A binder for this site on MioC, an FMN-binding protein from Pasteurellaceae, faces a mixed chemical problem. Loops and nearby helices present backbone groups and hydrophobic side chains among many acidic ones, and any polar group that the binder strips of water needs a new partner. All structures and effects described here come from computational prediction, not measurement, and real binding may differ.

Target sequence: MKETIAVVSGSTLGSAEYVAEHLNDLLQQDFATTLIHGAHLDDIIEYKIWLIVTSTHGAGELPDNLKPLFKQIRQQNPNLTDLRFAVVCLGNSDYDTFCFAADTVQSVLTEKSAVEICPCLKIDTLTVEDNEQYAENWLPQFIQGLA

Starting binder sequence: QSERRRRFERRRQELIEYLRPKLRRFRRRIRRERRGDREGLRRFRKLQRIIENLVERMYNGEIDFDDLRSRAEEEIEDFNQ

This is the structural model for those sequences.
């Protein structure tokens, strides 16, 4: 029995939303999914599979619309032992803080016993012209991790 | 100091709320107009990156609010031609 995948995005001007929408559309061919742009813990805690698609902002921080989720996880200290997740991160390699948002997601979730099921995808917006296609090429790794 | 930071964040948020819906409308329009308009989507991705970079540069203090707004509006105008 397939479980619903929560596809969760965070971005300032929408670039991660477009990637999340594209991956969600592809996943819906074979899986039940819910797409959430910006999230609070109560919105997604019921889902056992999270695909987090986030940009990196400022000094390597999460976007404002995704910060509440991770702040709430730290503050409420939920048991995420049954959670499986993966991360897609957009960043700019001109900055020393390239894709630090992914490191934050990984650290917070693994501290609560969640399991990362495939390697994180880091999209360098300096060199990648089509972020959606680049993420699509990675998506089979995520699907294999679900099995 | 803390008041100045709050003013900066308010102006940044106002600019984001001004720009985000414009970018979303452009993308939606290009996707509707022609199936397989890869050049249109390529042009849009470039616009999105330029504007995102301008916002980050303002956040980092490299350019000010008025400079960001002027350059972003110029890029949007050029995109629509």
């Amino acid at each position: 029995m397939k479980e619903t995948i929560a596809v969760v995005s965070g971005s300032t001007l929408g670039s991660a939303e477009y990637v999340a929408e594209h991956l969600n559309d592809l996943l819906q061919q074979d899986f039940a999914t819910t797409l959430i742009h910006g999230a609070h813990l109560d919105d997604i805690i019921e889902y056992k599979i999270w695909l987090i698609v986030t940009s990196t902002h400022g000094a390597g921080e999460l976007p404002d619309n995704l910060k509440p989720l991770f702040k709430q996880i730290r503050q409420q200290n939920p048991n995420l032992t049954d959670l499986r997740f993966a991360v897609v991160c957009l960043g700019n390699s001109d900055y020393d803080t390239f894709c630090f948002a992914a490191d934050t997601v990984q650290s917070v979730l693994t501290e609560k016993s969640a399991v990362e099921i495939c390697p994180c995808l880091k999209i360098d917006t300096l060199t990648v012209e089509d972020n959606e296609q680049y993420a699509e090429n990675w998506l089979p790794q995520f699907i294999q991790g679900l099995a | 100091q803390s008041e100045r930071r709050r003013r900066f964040e308010r102006r940044r948020q106002e600019l984001i709320e001004y720009l985000r819906p414009k970018l979303r409308r452009f993308r939606r329009r290009i996707r509707r107009e022609r199936r397989g308009d890869r050049e249109g989507l390529r042009r849009f991705r470039k616009l999105q990156r330029i504007i995102e970079n301008l916002v980050e540069r303002m956040y980092n203090g490299e350019i000010d609010f008025d400079d960001l707004r002027s350059r972003a509006e110029e890029e949007i105008e050029d995109f629509n031609q």

The binder is an 81-residue helical miniprotein. Along its first helix, Arg12 pairs with target Asp64, Ile16, Arg20 and Leu23 cover the target loop bearing Thr12 and Leu13, and Arg27 reaches target Tyr18. Its second helix runs across the site from target Asp130 to Gly58. Each mutant is made from, and compared with, the current lead, initially this starting design. All mutations are in the binder.

The first mutant, Arg49Leu, replaces a second-helix arginine that hydrogen bonds to the backbone of target Thr125, Val128 and Glu129. The change is predicted to destabilize the complex. Leucine rests against target Thr125, but its side chain cannot donate hydrogen bonds, which probably accounts for the loss.

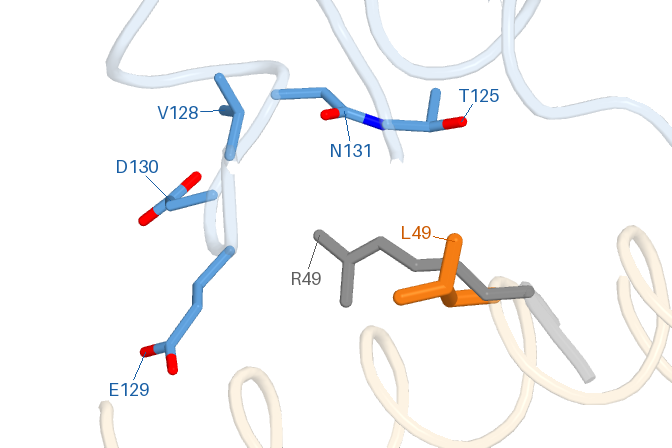
Arg49Leu, with the old side chain in gray, the new one in orange, and target residues including Thr125, Val128 and Glu129 in blue. These views use one predicted model apiece and draw its polar contacts as dashes; the description keeps to bonds found in a majority of the models.

Gln13Glu, Arg27Asn and Ile51Arg come together. Arg27 lies against target Tyr18 and forms salt bridges with target Glu21 and Glu132, while Gln13 and Ile51 only graze target Asp64 and Leu13, respectively. Computed binding goes down. Asn27 keeps the tyrosine contact without the salt bridges, and the binder shifts, losing contacts made by its Arg20, Phe44 and Gln48. The missing charge at position 27 is a plausible cause, though the other mutations may contribute.

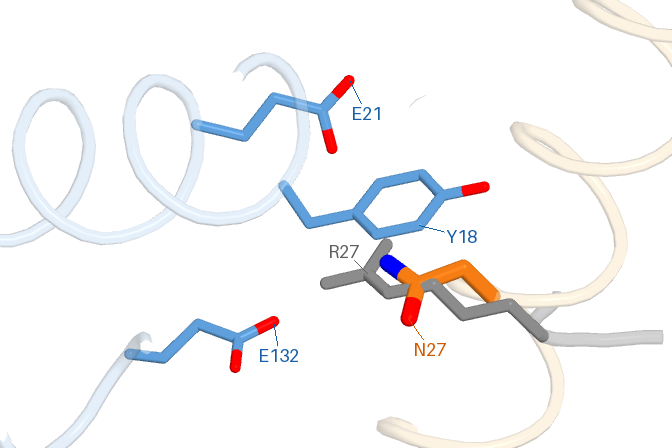
Arg27Asn beside target Tyr18, Glu21 and Glu132.

Arg38Glu reverses the charge of a second-helix residue that has no lasting contact with the target. This mutant is predicted to bind better and becomes the current lead. Glu38 also stays clear of the target, so the contacts do not explain the gain.

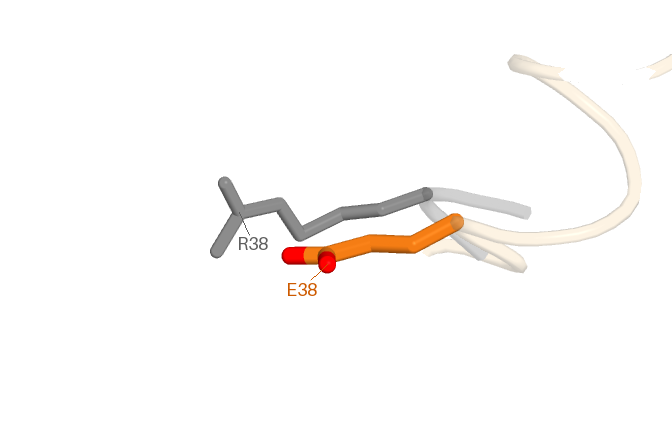
Arg38Glu, with no target residue near enough to be drawn.

The next mutant combines Leu23Ile, Arg27Thr and Glu56Ser. Leu23 touches target Leu13, Arg27 spans target Tyr18 and the neighboring glutamates, and Glu56 hydrogen bonds to target His57 and the Gly58 backbone. The combination is computed to be highly unfavorable. The binder can no longer be placed reliably, so no new contacts can be read. Disturbing several parts of the interface at once may leave too little to fix its position.

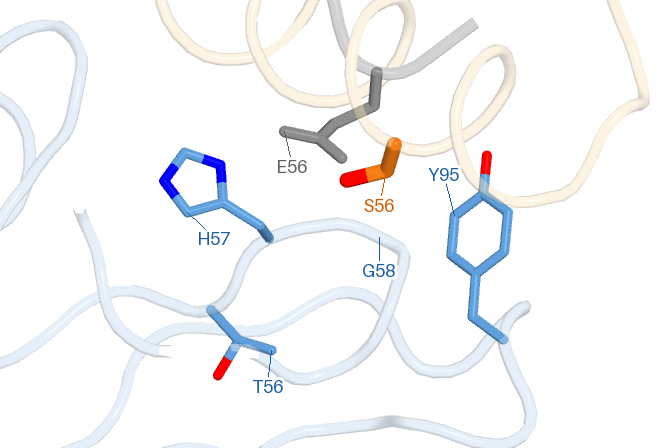
Glu56Ser with target His57, Gly58 and Tyr95.

Arg12Val, Arg27Tyr and Arg45Glu each replace an arginine. On the target, Arg12 engages His57 and Asp64, Arg27 engages Tyr18, Glu21 and Glu132, and Arg45 pairs with Asp130. The mutant is predicted to bind worse. Val12 loses touch, Tyr27 retains only the contact with target Tyr18, and Glu45 sits near the like charge of target Glu132. Together, the changes probably spoil the charge match with this acidic surface.

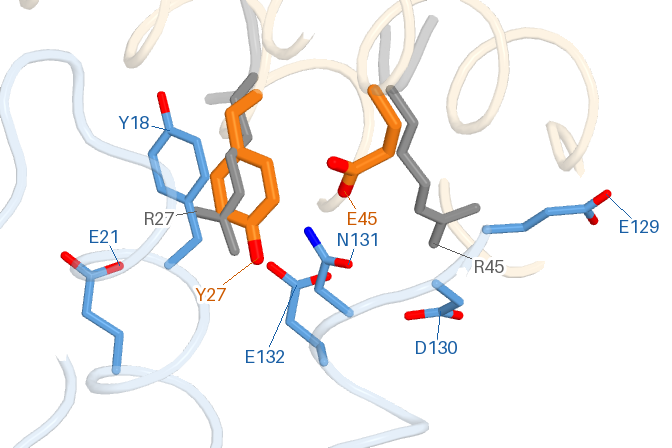
Arg27Tyr and Arg45Glu near target Tyr18, Glu21, Asp130 and Glu132.

Arg27Gly, on its own, removes the side chain that meets target Tyr18, Glu21 and Glu132. Computed binding goes down sharply. Glycine scarcely reaches the tyrosine, and although binder Arg31 picks up target Tyr18 and Glu132, it evidently does not compensate. Lost salt bridges are a likely cause, and glycine's flexibility may also weaken the helix.

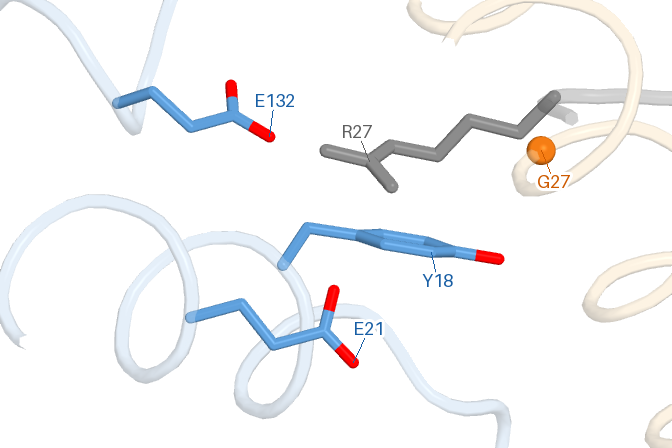
Arg27Gly opposite target Tyr18, Glu21 and Glu132.

Another mutant carries Arg12Thr, Arg42Tyr and Glu52Met. Arg12 holds target His57 and Asp64, Arg42 has no regular partner, and Glu52 lies against target Leu13 while hydrogen bonding to target Ser15. The set is predicted to destabilize the complex greatly. Tyr42 gains a hydrogen bond to target Glu129, but binder Thr12 makes no lasting contact, Met52 keeps only the leucine contact, and binder Glu56 switches to target Asn92. The polar losses at positions 12 and 52 may outweigh the gains.

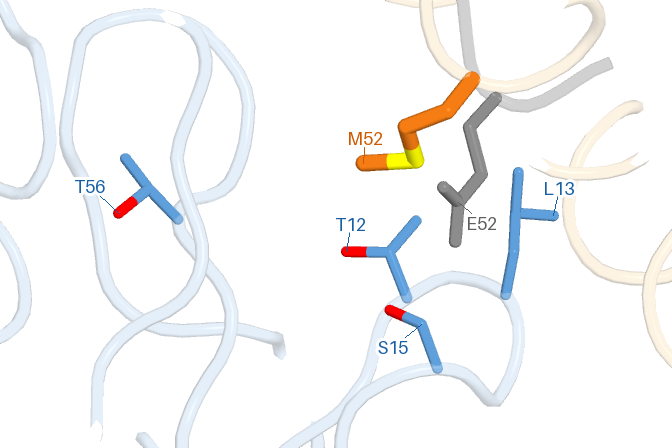
Glu52Met with target Thr12, Leu13 and Ser15.

Glu56Lys, Arg57Ala and Glu62Gln alter the end of the second helix and the following loop. Glu56 bonds to target His57 and Gly58, whereas the others merely brush target Tyr95. This mutant is predicted to bind much worse. Lys56 trades the hydrogen bonds for contact with target Tyr95, and Ala57 and Gln62 remain marginal. A positive charge may suit this spot poorly, but its effect is not isolated.

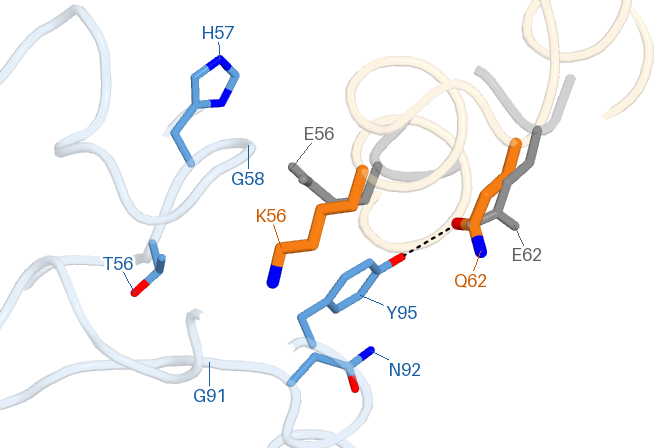
Glu56Lys and Glu62Gln near target His57, Gly58, Asn92 and Tyr95.

Arg20Leu changes a first-helix residue that leans on target Leu13 and pairs with target Glu17. The substitution is computed to be unfavorable. Leucine preserves the nonpolar contact only, suggesting that arginine's combination of a long stem and a polar tip fits this edge of the loop better.

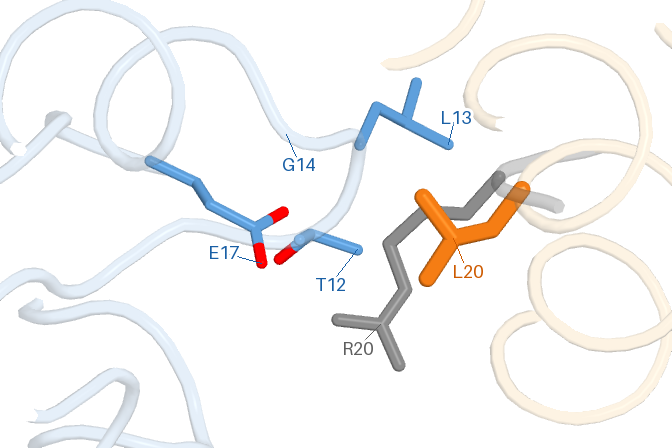
Arg20Leu beside target Leu13 and Glu17.

Arg20Leu returns with Glu56Thr and Tyr59Arg. Besides the Arg20 contacts just described, this involves the target's His57 and Gly58, which Glu56 hydrogen bonds and Tyr59 covers. Computed binding goes down steeply. Leu20 touches target Leu13, Thr56 meets target Tyr95, and Arg59 keeps only target Gly58. Since the loss exceeds that of Arg20Leu alone, one or both second-helix changes probably add to it.

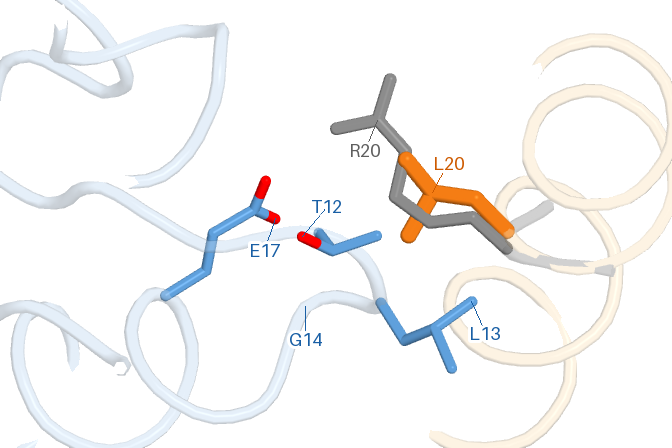
Arg20Leu in the combined mutant, with target Thr12, Leu13, Gly14 and Glu17.

Arg20Thr puts a small polar residue in place of the same arginine, the partner of target Leu13 and Glu17. The mutant is predicted to bind worse. Threonine keeps the leucine contact and hydrogen bonds to the backbone of target Thr12, but forms no salt bridge. Polarity alone seems an inadequate substitute for arginine's reach and charge.

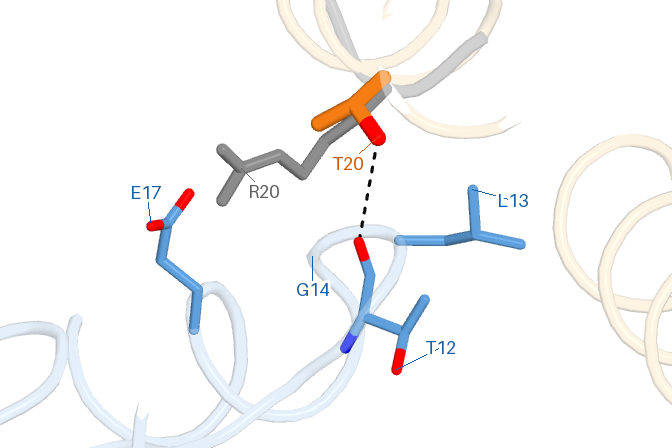
Arg20Thr next to target Thr12, Leu13 and Glu17.

Arg12Lys, Ile51Leu and Asn60Phe are introduced together. Arg12 contacts target His57 and Asp64, while Ile51 and Asn60 just skim target Leu13 and Tyr95, respectively. The set is predicted to stabilize the complex, and all three mutations join Arg38Glu in the current lead. Lys12 keeps the hydrogen bond and salt bridge, Leu51 remains peripheral, and Phe60 settles against target Gly58 and Tyr95. Binder Leu19 also reaches target Leu13. Added nonpolar contact may explain the gain, though no single mutation can be credited. Arg20 loses its salt bridge to target Glu17, so that pairing is unlikely to be its whole value.

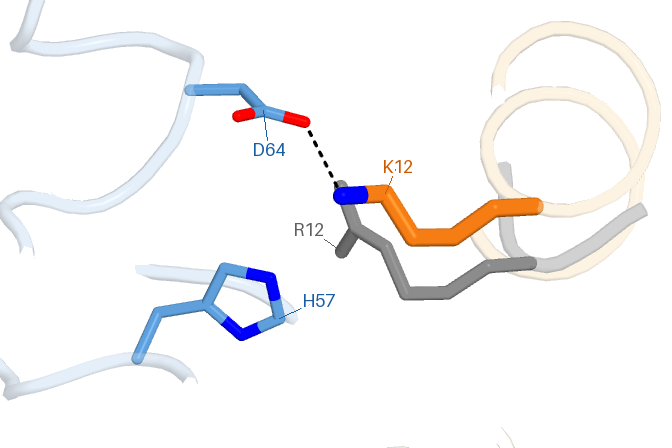
Arg12Lys with target His57 and Asp64.

The next mutations are Ile50Thr, Glu56Met and Ser70Arg. Of the original residues, only Glu56 consistently touches the target, at His57 and Gly58. Computed binding goes up, and the current lead takes on all three changes. Met56 lies against target Gly58 and Tyr95, binder Asn53 gains a hydrogen bond to target Asn92, and Thr50 and Arg70 stay outside the interface. The glutamate's hydrogen bonds thus appear dispensable here. Methionine may extend the nonpolar patch beside Phe60, but the earlier serine, lysine and threonine came with different companions, preventing a clean comparison.

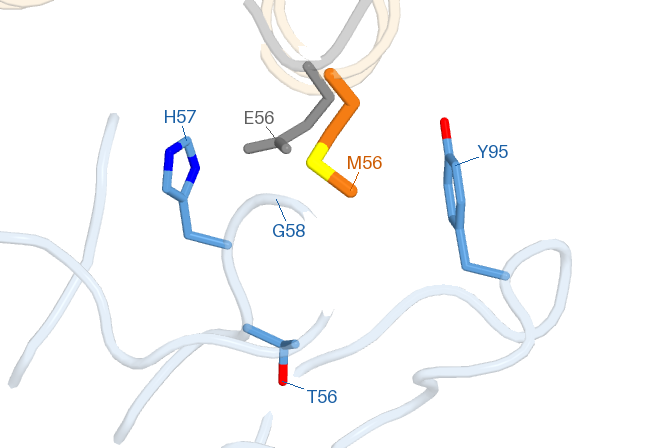
Glu56Met beside target His57, Gly58 and Tyr95.

Lys12Arg, Arg20Phe and Arg24Asp all lie in the first helix. Lys12 engages target His57 and Asp64, Arg20 now meets target Leu13 and the Thr12 backbone, and Arg24 pairs with target Glu17 and Glu21. These changes are computed to be strongly unfavorable. Arg12 reproduces the lysine's contacts. Phe20 covers target Leu13 and Gly14 without the backbone hydrogen bond, and Asp24 exchanges salt bridges for a hydrogen bond to target Tyr18. Positions 20 and 24 are therefore the likelier sources of the loss.

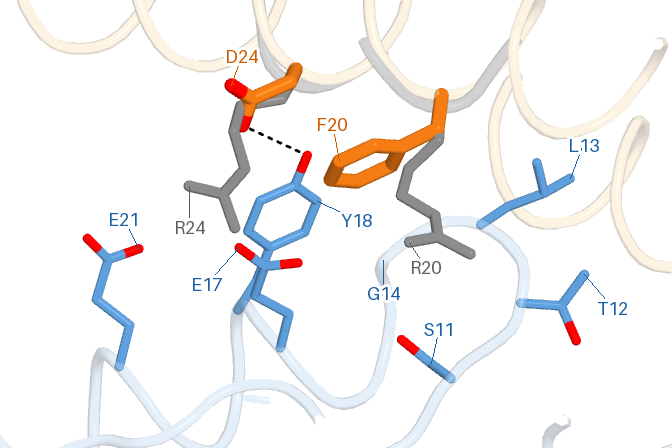
Arg20Phe and Arg24Asp near target Leu13, Glu17, Tyr18 and Glu21.

Arg27Leu places a hydrophobic side chain where arginine contacts target Tyr18, Glu21 and Glu132. This mutant is predicted to bind far worse. Leucine still rests on the tyrosine, but the salt bridges are gone. Because leucine, unlike glycine, favors helices, the result points to arginine's charged tip as the important feature.

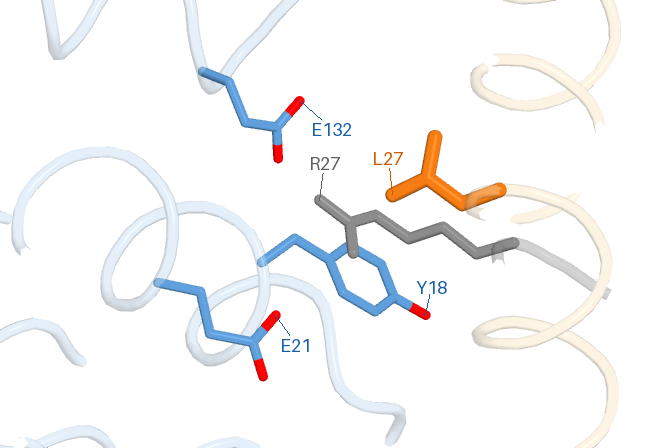
Arg27Leu with target Tyr18, Glu21 and Glu132.

Lys12Ser, Leu23Ala and Arg49Tyr span both interface helices. Lys12 holds target His57 and Asp64, Leu23 touches target Leu13, and Arg49 now only grazes target Thr125, Val128 and Glu129. The combination is predicted to destabilize the complex severely. No dependable binding geometry emerges. Shortening the residues at 12 and 23 could remove anchors, and tyrosine might fit poorly at 49, but these possibilities cannot be separated.

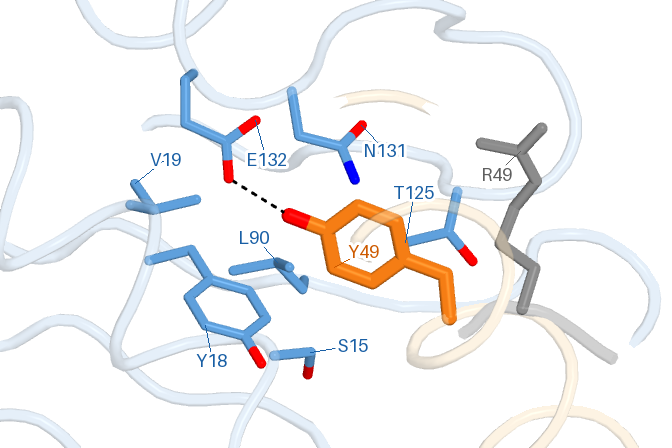
Arg49Tyr among target Ser15, Tyr18, Thr125 and Glu132.

Val55Tyr enlarges a second-helix residue that sits against target Leu13. Computed binding is essentially unchanged, and the current lead keeps its valine. Tyrosine reaches target Thr12 and hydrogen bonds to target His57, but binder Lys12 loses its own bond to that histidine, and binder Leu23 loses contact with target Leu13. Gains and losses appear to cancel.

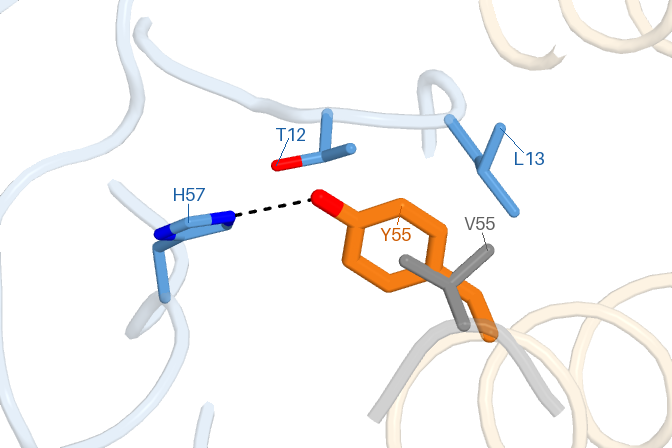
Val55Tyr beside target Thr12, Leu13 and His57.

The best design overall carries Arg12Lys, Arg38Glu, Ile50Thr, Ile51Leu, Glu56Met, Asn60Phe and Ser70Arg. It is predicted to bind far better than the starting design, and its interface is modelled with confidence.

Final binder sequence: QSERRRRFERRKQELIEYLRPKLRRFRRRIRRERRGDEEGLRRFRKLQRTLENLVMRMYFGEIDFDDLRRRAEEEIEDFNQ

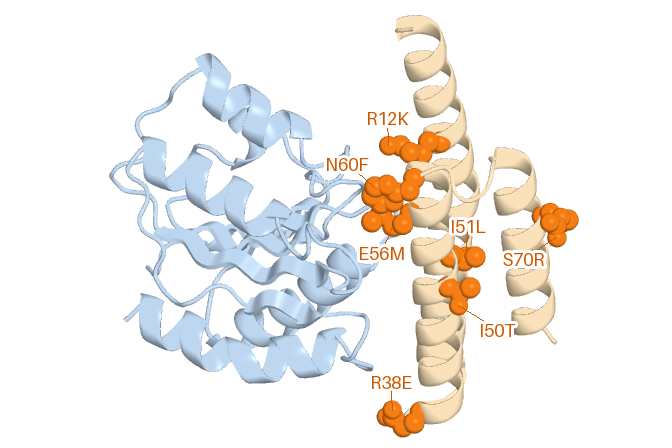
The final complex, with the target in pale blue, the binder in pale orange, and side chains that differ from the start as orange spheres.

The predictions favor a binder that meets this target's acids with long, positive side chains. The clearest case is Arg27, which lies on target Tyr18 while pairing with target Glu21 and Glu132. Arginine is also preferred at position 20, beside target Thr12 and Leu13, and over leucine at 49 in the starting design. Support for Lys12, Arg24 and Arg45, facing target Asp64, the Glu17 and Glu21 pair, and Asp130, respectively, comes from contacts and combined mutations only.

The favored design also covers two nonpolar areas. Binder Leu19, Leu23 and Val55 surround target Leu13, with Gln48 and Glu52 supplying nearby hydrogen bonds, while the large side chains of Met56, Tyr59 and Phe60 gather over the region of target Gly58 and Tyr95. The predictions argue against trading interface salt bridges for hydrophobic contact alone, placing acids opposite the target's acids, or shortening several contacting side chains at once. Positive charge appears most useful where it has a partner: at binder position 38, which has none, glutamate is computed to be the better choice.